Nanobody design against the DUF6984 domain-containing protein from Moraxella

The target is a DUF6984 domain-containing protein from Moraxella.

Target sequence: MKQSLSPPRLLSECELRLIKYLLGMCQLPFKLDLSISQTFVVELLDDGGMGSMQFLRECRHKRLYGKPLIEVTTFDTDGRKVFLELSVDEDGYLYELDSFTTDFKALKAPLGTTFIFEDIFIYE

Starting nanobody, the first template, numbered sequentially like the target: DVQLVESGGGLVQPGGSLRLSCAASESIDSYNRMAWYRQGPGEQRELVAVILIYGITYYADSVKGRFTISRDNAKNMVYLLMSNLRPEDTAVYYCNRGRIGPWGQGTQVTVSS

Predicted complex (target, then binder):
Amino acid sequence: MKQSLSPPRLLSECELRLIKYLLGMCQLPFKLDLSISQTFVVELLDDGGMGSMQFLRECRHKRLYGKPLIEVTTFDTDGRKVFLELSVDEDGYLYELDSFTTDFKALKAPLGTTFIFEDIFIYE
Amino acid sequence: DVQLVESGGGLVQPGGSLRLSCAASESIDSYNRMAWYRQGPGEQRELVAVILIYGITYYADSVKGRFTISRDNAKNMVYLLMSNLRPEDTAVYYCNRGRIGPWGQGTQVTVSS
């Protein structure tokens, strides 16, 4: 299986605000190698950009999903709902922001542009 | 490590039906979402259907009305019922809760006359 990924980049201002907001609500522990503002991500480009991204860290083994921390419903600028899940890997380090839009088509604007949330579910 | 095993693929004529199954090695009761993805020849993997824990579903436009995702939390199973299959549905189908591993081997669906 081959997955299309963006080049590594830092979070945009809107994305950074979003991620900090989500991390601030988490009840389960998570780890970061670097501050979130210094953490590189890669976008998962499946189906043309619904906003999913993986948080990079130096790791000598293939990183695997561990568990979810928080889920929220947010919105794109066109009013579509966007479902988000933030997770850690098997070692407890911040792993992935999973995102999908209700029609499975690309975002119109970066995640966090609307900064409106509902259906917040915090894992404990 | 969680393991996902897809099955139920095969060769089918246009207009036919298949039911794909996904067996999880651990409980899916705690997962809000489960999903099916597919990857056609030379294509990127695409999201096909999502089911949330309380039964709300979403589908790609290309499969709406033809595919139905369901989940059986008691059996740790996720299903994709595919009907009125078309050649463009030919792909390896994968189940997952997200986009980044672990991925199973997938199950091949081939629709050809």
């Amino acid at each position: 299986m081959k997955q299309s990924l963006s080049p590594p980049r830092l979070l945009s201002e809107c994305e950074l605000r979003l991620i900090k907001y989500l991390l601030g609500m988490c009840q389960l522990p998570f780890k970061l190698d670097l501050s979130i503002s210094q953490t590189f991500v890669v976008e998962l480009l499946d189906d043309g950009g619904m906003g999913s991204m993986q948080f990079l860290r130096e790791c000598r083994h293939k990183r695997l999903y561990g568990k979810p921390l928080i889920e929220v419903t947010t919105f794109d600028t066109d009013g579509r709902k966007v479902f988000l899940e933030l997770s850690v890997d098997e070692d407890g380090y911040l792993y992935e922001l999973d995102s999908f839009t209700t029609d499975f088509k690309a975002l119109k604007a970066p995640l966090g542009t609307t900064f409106i949330f509902e259906d917040i579910f915090i894992y404990e | 490590d969680v393991q996902l095993v897809e099955s139920g693929g095969g060769l089918v004529q246009p207009g036919g039906s298949l039911r794909l199954s996904c067996a999880a090695s651990e409980s899916i009761d705690s997962y809000n979402r489960m999903a099916w993805y597919r990857q056609g020849p030379g294509e990127q993997r695409e999201l096909v259907a999502v089911i949330l824990i309380y039964g709300i579903t979403y589908y790609a436009d290309s499969v709406k009305g033809r595919f139905t995702i369901s989940r059986d939390n008691a059996k740790n199973m996720v299903y994709l019922l595919m009907s009125n299959l078309r050649p463009e549905d030919t792909a390896v189908y994968y189940c997952n809760r997200g986009r980044i591993g672990p991925w199973g081997q997938g199950t091949q669906v081939t629709v050809s006359s």

The structures are computed models, and every effect on binding described here comes from a structure prediction model's scoring of the interface, not from an experiment.

The first design carried Tyr58Asn/Tyr59Phe/Ile100His. In the template, Tyr58 (CDR2) lay against the target's Phe83, Phe100, Thr102 and Phe104, Tyr59 grazed Phe104, and Ile100 (CDR3) covered Leu44, Gln54, Tyr95 and Glu96. The combination is predicted to be severely damaging, so the template stayed unchanged. Asn58 kept only Phe83 and Phe104, while His100 gained a hydrogen bond to Glu96 but lost Gln54 and Tyr95. A likely reason is that small, polar Asn covers the target's aromatic residues poorly.

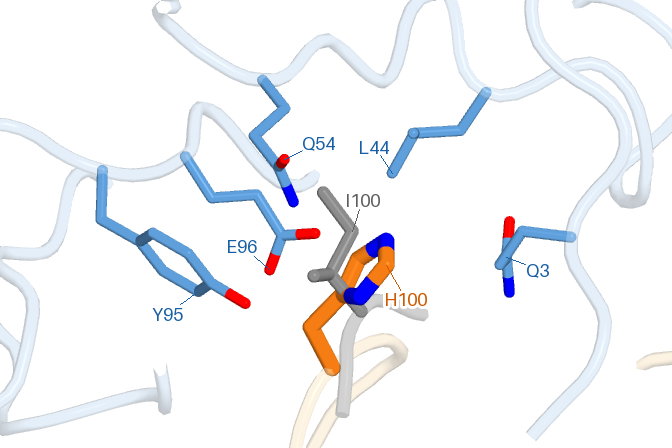
Close-up of Ile100His, with the old side chain in gray, the new one in orange and the target's Gln3, Leu44, Gln54, Tyr95 and Glu96 in blue. Here and below, any dashes link polar atoms that lie close in one sampled model; some don't hold up in repeat predictions, and the text doesn't count them.

Next came Tyr58Leu/Arg99Thr/Pro102Ala. Arg99 (CDR3) touched the target's Leu44 and Ser52, with a hydrogen bond to Ser52, and Pro102 made slight contact with Tyr65. This design is predicted to bind worse than the template, which was kept. Leu58 lost Thr102 but held the three phenylalanines. Thr99 hydrogen-bonded to Ser52 and Asp98, and Ala102 paired with Leu64 backbone to backbone. The added hydrogen bonds leave the result unexplained, though Thr99 does lack arginine's positive charge.

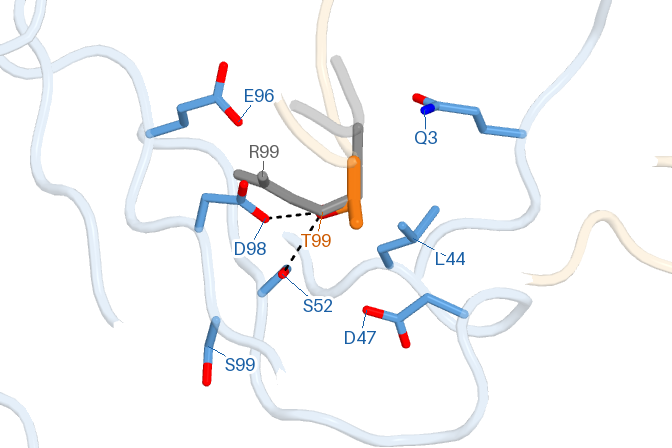
Close-up of Arg99Thr, with the target's Leu44, Asp47, Ser52, Glu96 and Asp98 among the residues drawn.

Tyr31Trp/Arg33Lys/Tyr58Phe was tried on the same template. Tyr31 (CDR1) rested on the target's Tyr65; Arg33 (CDR1) formed a salt bridge with Asp98 and lay against Phe100. The edits are predicted to be tolerated, with no clear change, and were not carried forward. Trp31 lost its lasting contact, but Lys33 kept both of Arg33's partners and Phe58 all four of Tyr58's. Presumably the retained charge at 33 and ring at 58 were enough.

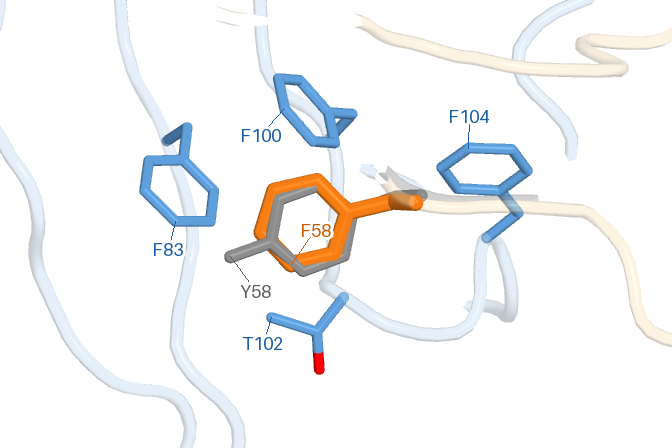
Close-up of Tyr58Phe against the target's Phe83, Phe100, Thr102 and Phe104.

The following design combined Asn32Phe/Arg33Ser/Pro102Leu. Asn32 (CDR1) made a hydrogen bond to the target's Glu71, beside the Arg33 salt bridge with Asp98. It scores far below the template, which remained in place. Phe32 still touched Glu71 but without the hydrogen bond, Ser33 made no lasting contact, and Leu102 found Lys62 and Leu64. The loss of Arg33's positive charge beside an acidic residue probably contributed, though the three edits cannot be separated.

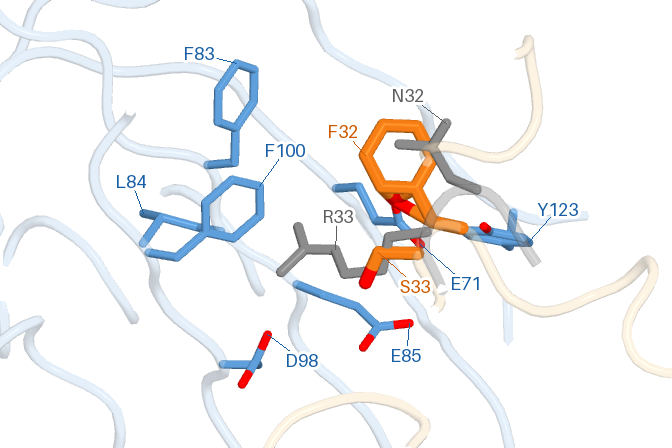
Close-up of Asn32Phe and Arg33Ser, with the target's Glu71, Glu85, Asp98, Phe100 and Tyr123 among the residues drawn.

Arg33Tyr/Tyr58Leu/Arg99Asn again altered the residues facing the target's Asp98, its phenylalanines and its Leu44 and Ser52. The predicted effect is negative, and the template stood. The nanobody also settled in a different pose, so contacts compare only loosely: Tyr33 kept Phe100 but not the salt bridge, Leu58 kept Phe100 and Phe104, and Asn99 moved to Gln3. Removing two positive charges from a site with several acidic residues may be part of the cause.

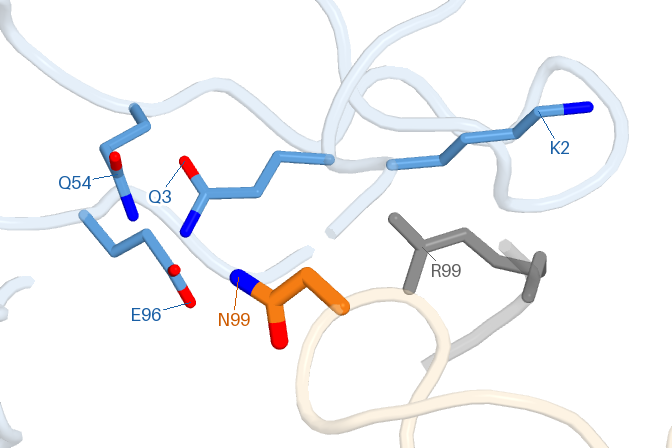
Close-up of Arg99Asn, with the old binder laid onto the new pose and the target's Lys2, Gln3, Gln54 and Glu96 drawn.

Tyr59Asp/Arg97Lys paired a lightly placed CDR2 residue with Arg97 (CDR3), which packed on and hydrogen-bonded to the target's Tyr65 and formed a salt bridge with Glu85. This design is predicted to bind far worse, and neither edit was kept. Asp59 still only skimmed Phe104, while Lys97 lost every lasting contact. Since lysine is also positively charged, charge alone seems insufficient at 97, although Asp59 may share the blame.

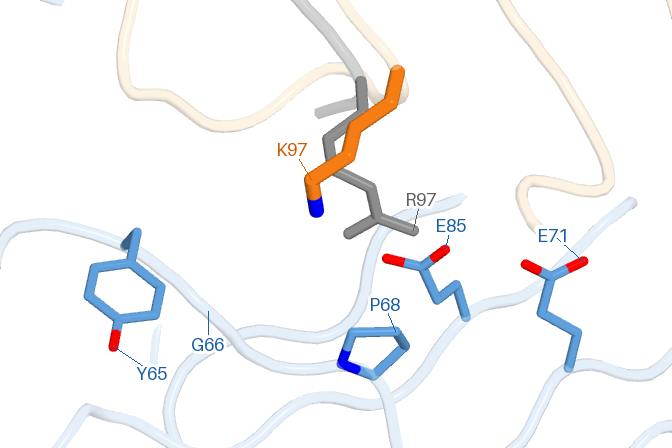
Close-up of Arg97Lys, with the target's Tyr65, Gly66, Pro68, Glu71 and Glu85 drawn.

Tyr31Phe/Tyr58Ser/Arg99Glu changed the contacts to the target's Tyr65, to its Phe83, Phe100, Thr102 and Phe104, and to its Leu44 and Ser52. The model predicts a strongly damaging effect, and the template was retained. It could not place this design reliably, so there are no new contacts to read. Glu99 reverses a charge near the target's acidic residues, which is a plausible source of repulsion, and Ser58 gives up the ring.

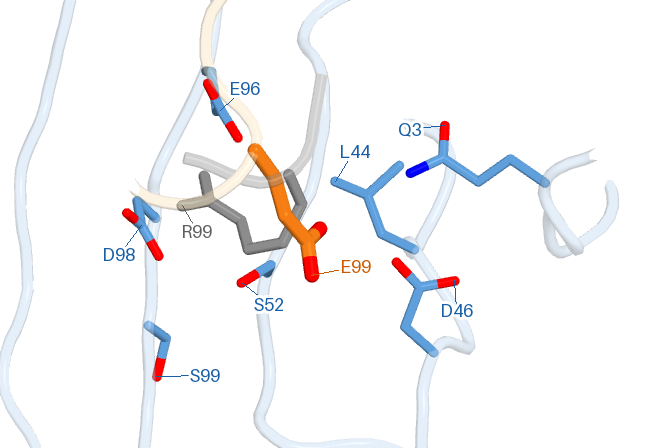
Close-up of Arg99Glu, with the variant laid onto the earlier pose and the target's Leu44, Asp46, Ser52, Glu96 and Asp98 among the residues drawn.

With Arg33Tyr/Leu52Phe/Gly98Pro, the edits met the target's Asp98 and Phe100 at 33, while Leu52 (CDR2) brushed Phe83 and Phe100 and Gly98 (CDR3) brushed Asp98. The design scores far below the template, which did not change. Tyr33 made a hydrogen bond to Asp98, Phe52 packed more fully on the two phenylalanines, and Pro98 on Asp98. Elsewhere, however, Arg99 and Ile100 both lost Leu44. Rigid proline may have disturbed CDR3, but losing Arg33's charge could matter as much.

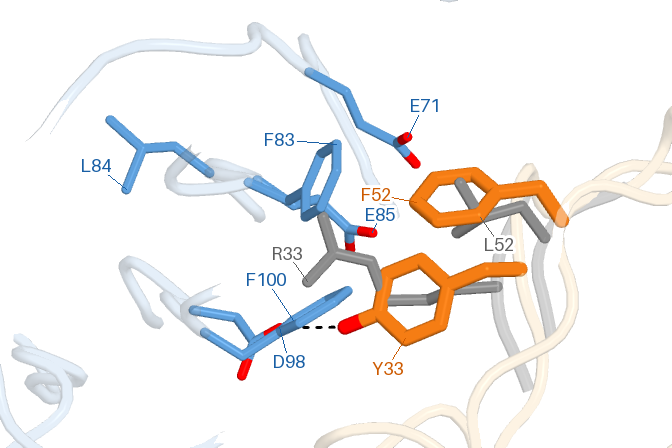
Close-up of Arg33Tyr and Leu52Phe, with the target's Glu71, Phe83, Glu85, Asp98 and Phe100 among the residues drawn.

Tyr58Gly/Arg97Ser/Gly98Arg removed the large side chains that met the target's phenylalanines and its Tyr65 and Glu85, and put a charged one at 98. It is predicted to be much worse than the template, which was kept. Arg98 formed salt bridges with Asp47, Glu96 and Asp98, but Ser97 made no lasting contact, Gly58 hardly any, and in the shifted pose Ile100 lost Leu44 and Gln54. The new salt bridges apparently did not compensate for the lost side chains.

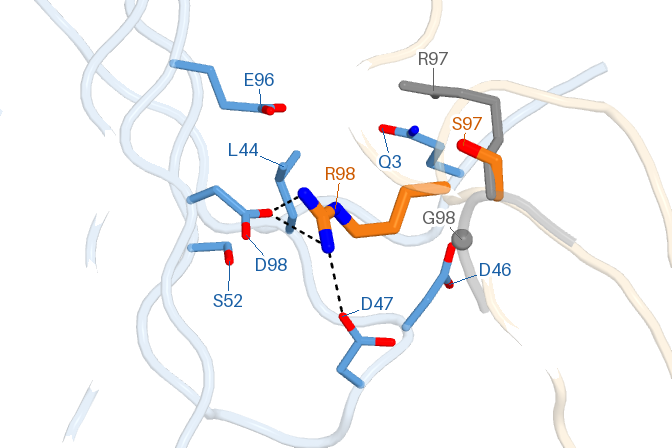
Close-up of Gly98Arg and Arg97Ser, with the old binder laid onto the new pose and the target's Asp47, Ser52, Glu96 and Asp98 among the residues drawn.

Ser30Asp/Arg33Phe changed two CDR1 positions: Ser30, lightly touching the target's Tyr123, and Arg33, bound to Asp98 and Phe100. A large negative effect is predicted, and the template was left as it was. No trustworthy pose came out, so the new contacts are unknown. Both edits make the nanobody less positive, which probably suits this acidic site badly.

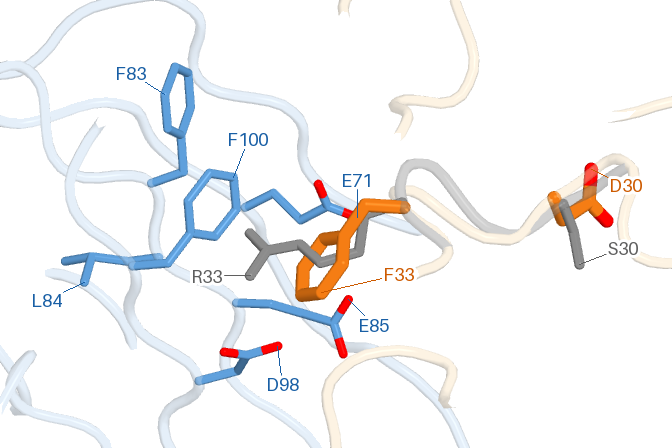
Close-up of Arg33Phe and Ser30Asp, with the variant laid onto the earlier pose and the target's Glu71, Glu85, Asp98 and Phe100 among the residues drawn.

Arg99Lys/Ile100Leu changed two neighbors in CDR3, the first touching the target's Leu44 and Ser52, the second Leu44, Gln54, Tyr95 and Glu96. The pair is predicted to be advantageous, and both edits entered the template. Lys99 kept Leu44 and Ser52 and added Asp47, a salt bridge with Asp98 and a side-chain hydrogen bond to the backbone of Ser99; Leu100 kept all of isoleucine's contacts. The new salt bridge is a reasonable explanation, though the edits were not tested apart.

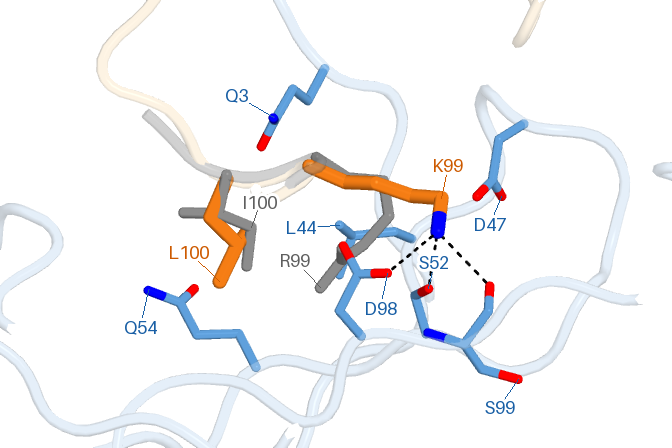
Close-up of Arg99Lys and Ile100Leu, with the target's Leu44, Asp47, Ser52, Gln54 and Asp98 among the residues drawn.

On this new template, Asn32Trp/Tyr59Leu/Leu100Glu was tried. Asn32 hydrogen-bonded to the target's Glu71, Tyr59 grazed Phe104, and Leu100 covered Leu44, Gln54, Tyr95 and Glu96. The design is predicted to bind far worse and was dropped. Trp32 touched Glu71 and Phe121 without the side-chain hydrogen bond, and Glu100 sat near Glu85 and Glu96. Repulsion between these like charges is the likeliest problem.

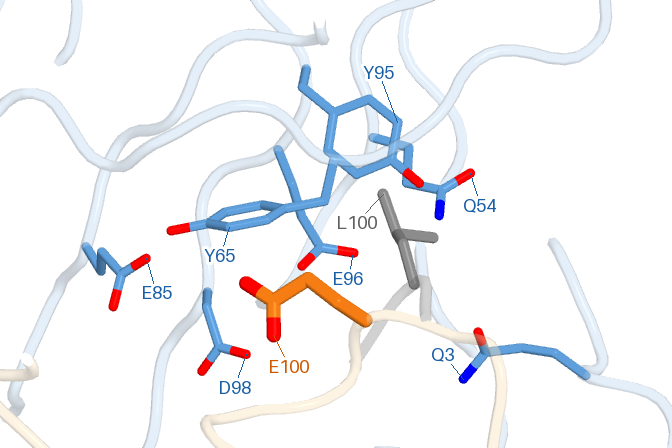
Close-up of Leu100Glu, with the target's Gln54, Tyr65, Glu85, Tyr95 and Glu96 among the residues drawn.

Tyr31Trp/Tyr59Phe/Gly98Ser altered a CDR1 residue now lying on the target's Pro68, the peripheral residue 59, and Gly98, which lightly touched Glu96 and Asp98. It scores above the template, and all three edits were carried forward. Trp31 left Pro68 for a slight contact with Tyr123, and Phe59 changed little, but Ser98 gained a hydrogen bond to Glu96 and packed on Asp98. That polar contact may account for the gain, though no design isolates it.

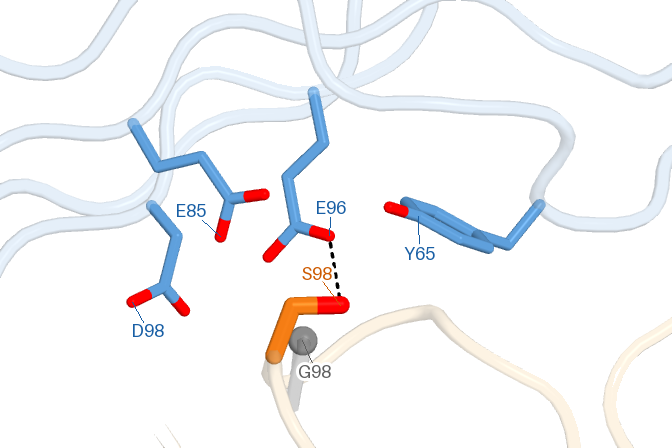
Close-up of Gly98Ser, with the target's Tyr65, Glu85, Glu96 and Asp98 drawn.

Asp29Ala/Tyr58Phe/Phe59Tyr followed. Asp29 (CDR1) had no lasting contact, Tyr58 now touched the target's Phe83, Thr102 and Phe104, and Phe59 grazed Phe104. The predicted effect is close to neutral, and the template was not altered. Phe58 added Phe100, and Arg33 a salt bridge with Glu71, yet the score hardly moved. Phe and Tyr are both aromatic, which fits their similar behavior at 58 and 59.

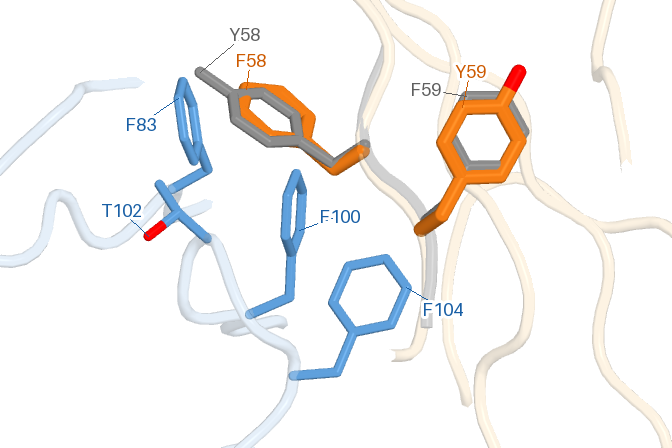
Close-up of Tyr58Phe and Phe59Tyr, with the target's Phe83, Phe100, Thr102 and Phe104 drawn.

Ile53Val/Tyr58Trp/Arg97His touched three places: Ile53 (CDR2) brushed the target's Phe121, Tyr58 met Phe83, Thr102 and Phe104, and Arg97 held Tyr65, Pro68 and Glu85. It is predicted to be highly damaging, and the template stayed. The modelled pose was too uncertain to yield contacts. Histidine is shorter than arginine and mostly uncharged at neutral pH, so a weakened hold on Glu85 is plausible; Trp58's bulk may also count.

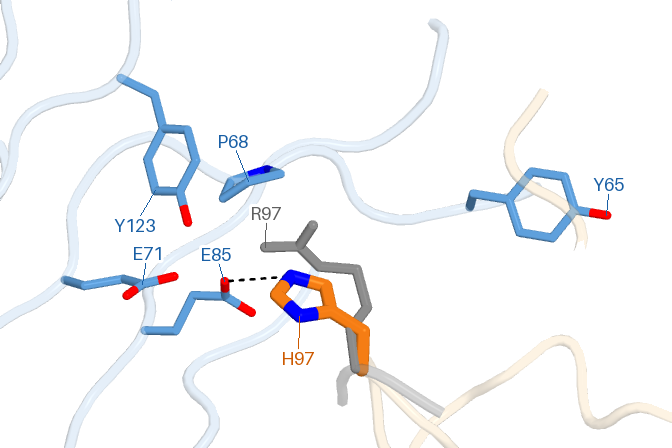
Close-up of Arg97His, with the target's Tyr65, Pro68, Glu71, Glu85 and Tyr123 drawn.

Arg33Gly/Tyr58Met/Ser98Asp replaced an arginine in salt bridges with the target's Glu85 and Asp98, the CDR2 ring at 58, and the serine bonded to Glu96. This design falls far below the template in predicted binding, and none of its edits was kept. Again no dependable pose emerged. Losing a positive charge at 33 while adding a negative one at 98, close to Glu96 and Asp98, probably favors repulsion.

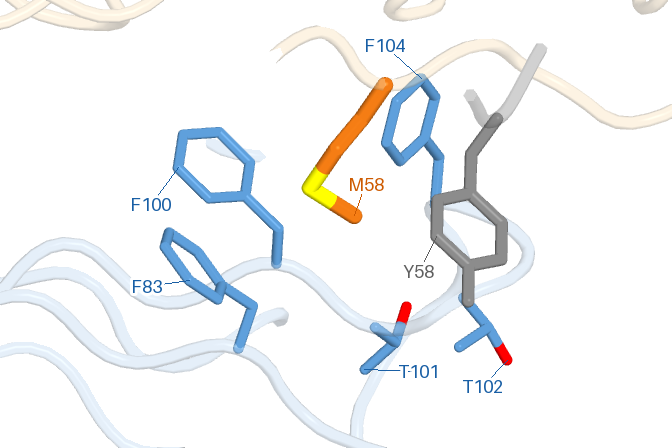
Close-up of Tyr58Met, with the target's Phe83, Phe100, Thr101, Thr102 and Phe104 drawn.

Ser30Gly/Tyr54Asp/Tyr58Phe was then built on the template. Ser30 had no lasting contact, Tyr54 (CDR2) grazed the target's Phe121, and Tyr58 met Phe83, Thr102 and Phe104. The design is predicted to bind better, and its edits joined the template. Phe58 regained Phe100 and Arg33 a salt bridge with Glu71, while Lys99 lost Leu44. Because Tyr58Phe was neutral in two earlier combinations, it may not explain the gain alone, and the slight contacts at 30 and 54 do not settle the matter.

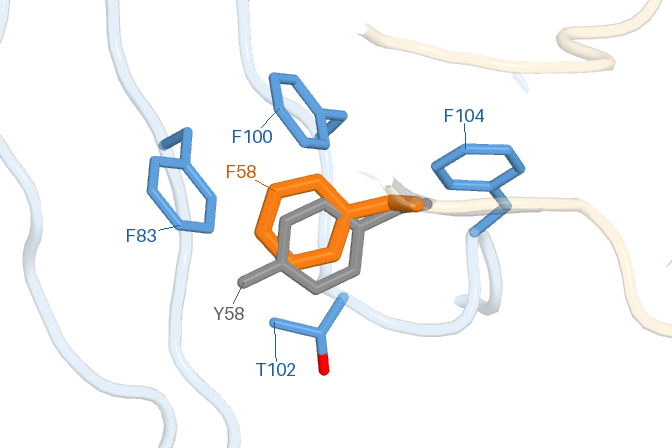
Close-up of Tyr58Phe, with the target's Phe83, Phe100, Thr102 and Phe104 drawn.

This was the best design overall, predicted to bind far better than the start. It carries Ser30Gly/Tyr31Trp/Tyr54Asp/Tyr58Phe/Tyr59Phe/Gly98Ser/Arg99Lys/Ile100Leu.

Best design: DVQLVESGGGLVQPGGSLRLSCAASESIDGWNRMAWYRQGPGEQRELVAVILIDGITFFADSVKGRFTISRDNAKNMVYLLMSNLRPEDTAVYYCNRSKLGPWGQGTQVTVSS

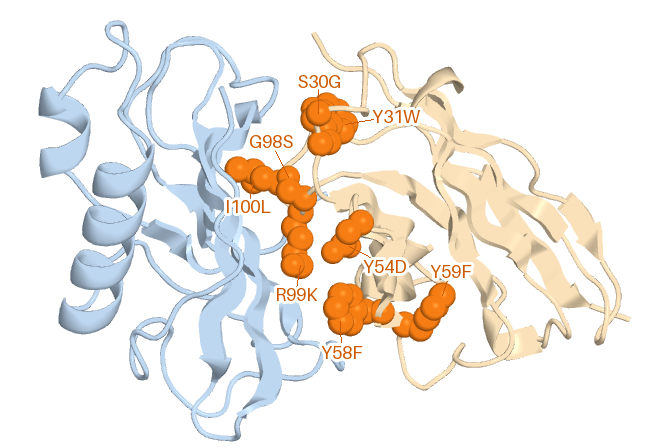
The whole final complex, with the target in pale blue, the binder in pale orange and the side chains that differ from the start as orange spheres.

For this target, the predictions favor a binder that sets an aromatic ring against a greasy patch and positive charges against acidic residues. At 58, Phe or Tyr suits the target's Phe83, Phe100, Thr102 and Phe104; every design with Asn, Leu, Ser, Gly, Met or Trp there scored lower, always alongside other edits. At 33, Arg serves Asp98 and Glu71, and Lys was tolerated, whereas uncharged replacements appeared only in losing designs. At 97, Arg looks hard to replace, since designs with Lys, Ser or His all did much worse.

Further along CDR3, a small polar Ser at 98 suits Glu96, Lys at 99 suits Asp98 and Ser52, and Leu at 100 suits Gln54 and Tyr95. Asn32, with its hydrogen bond to Glu71, is also worth keeping, as both aromatic replacements came in losing designs. The main thing to avoid is a negative charge at 98, 99 or 100, near the target's Glu85, Glu96 and Asp98. Positions 31 and 59 accept aromatic swaps, but their separate effects, like those of 30 and 54, remain unresolved.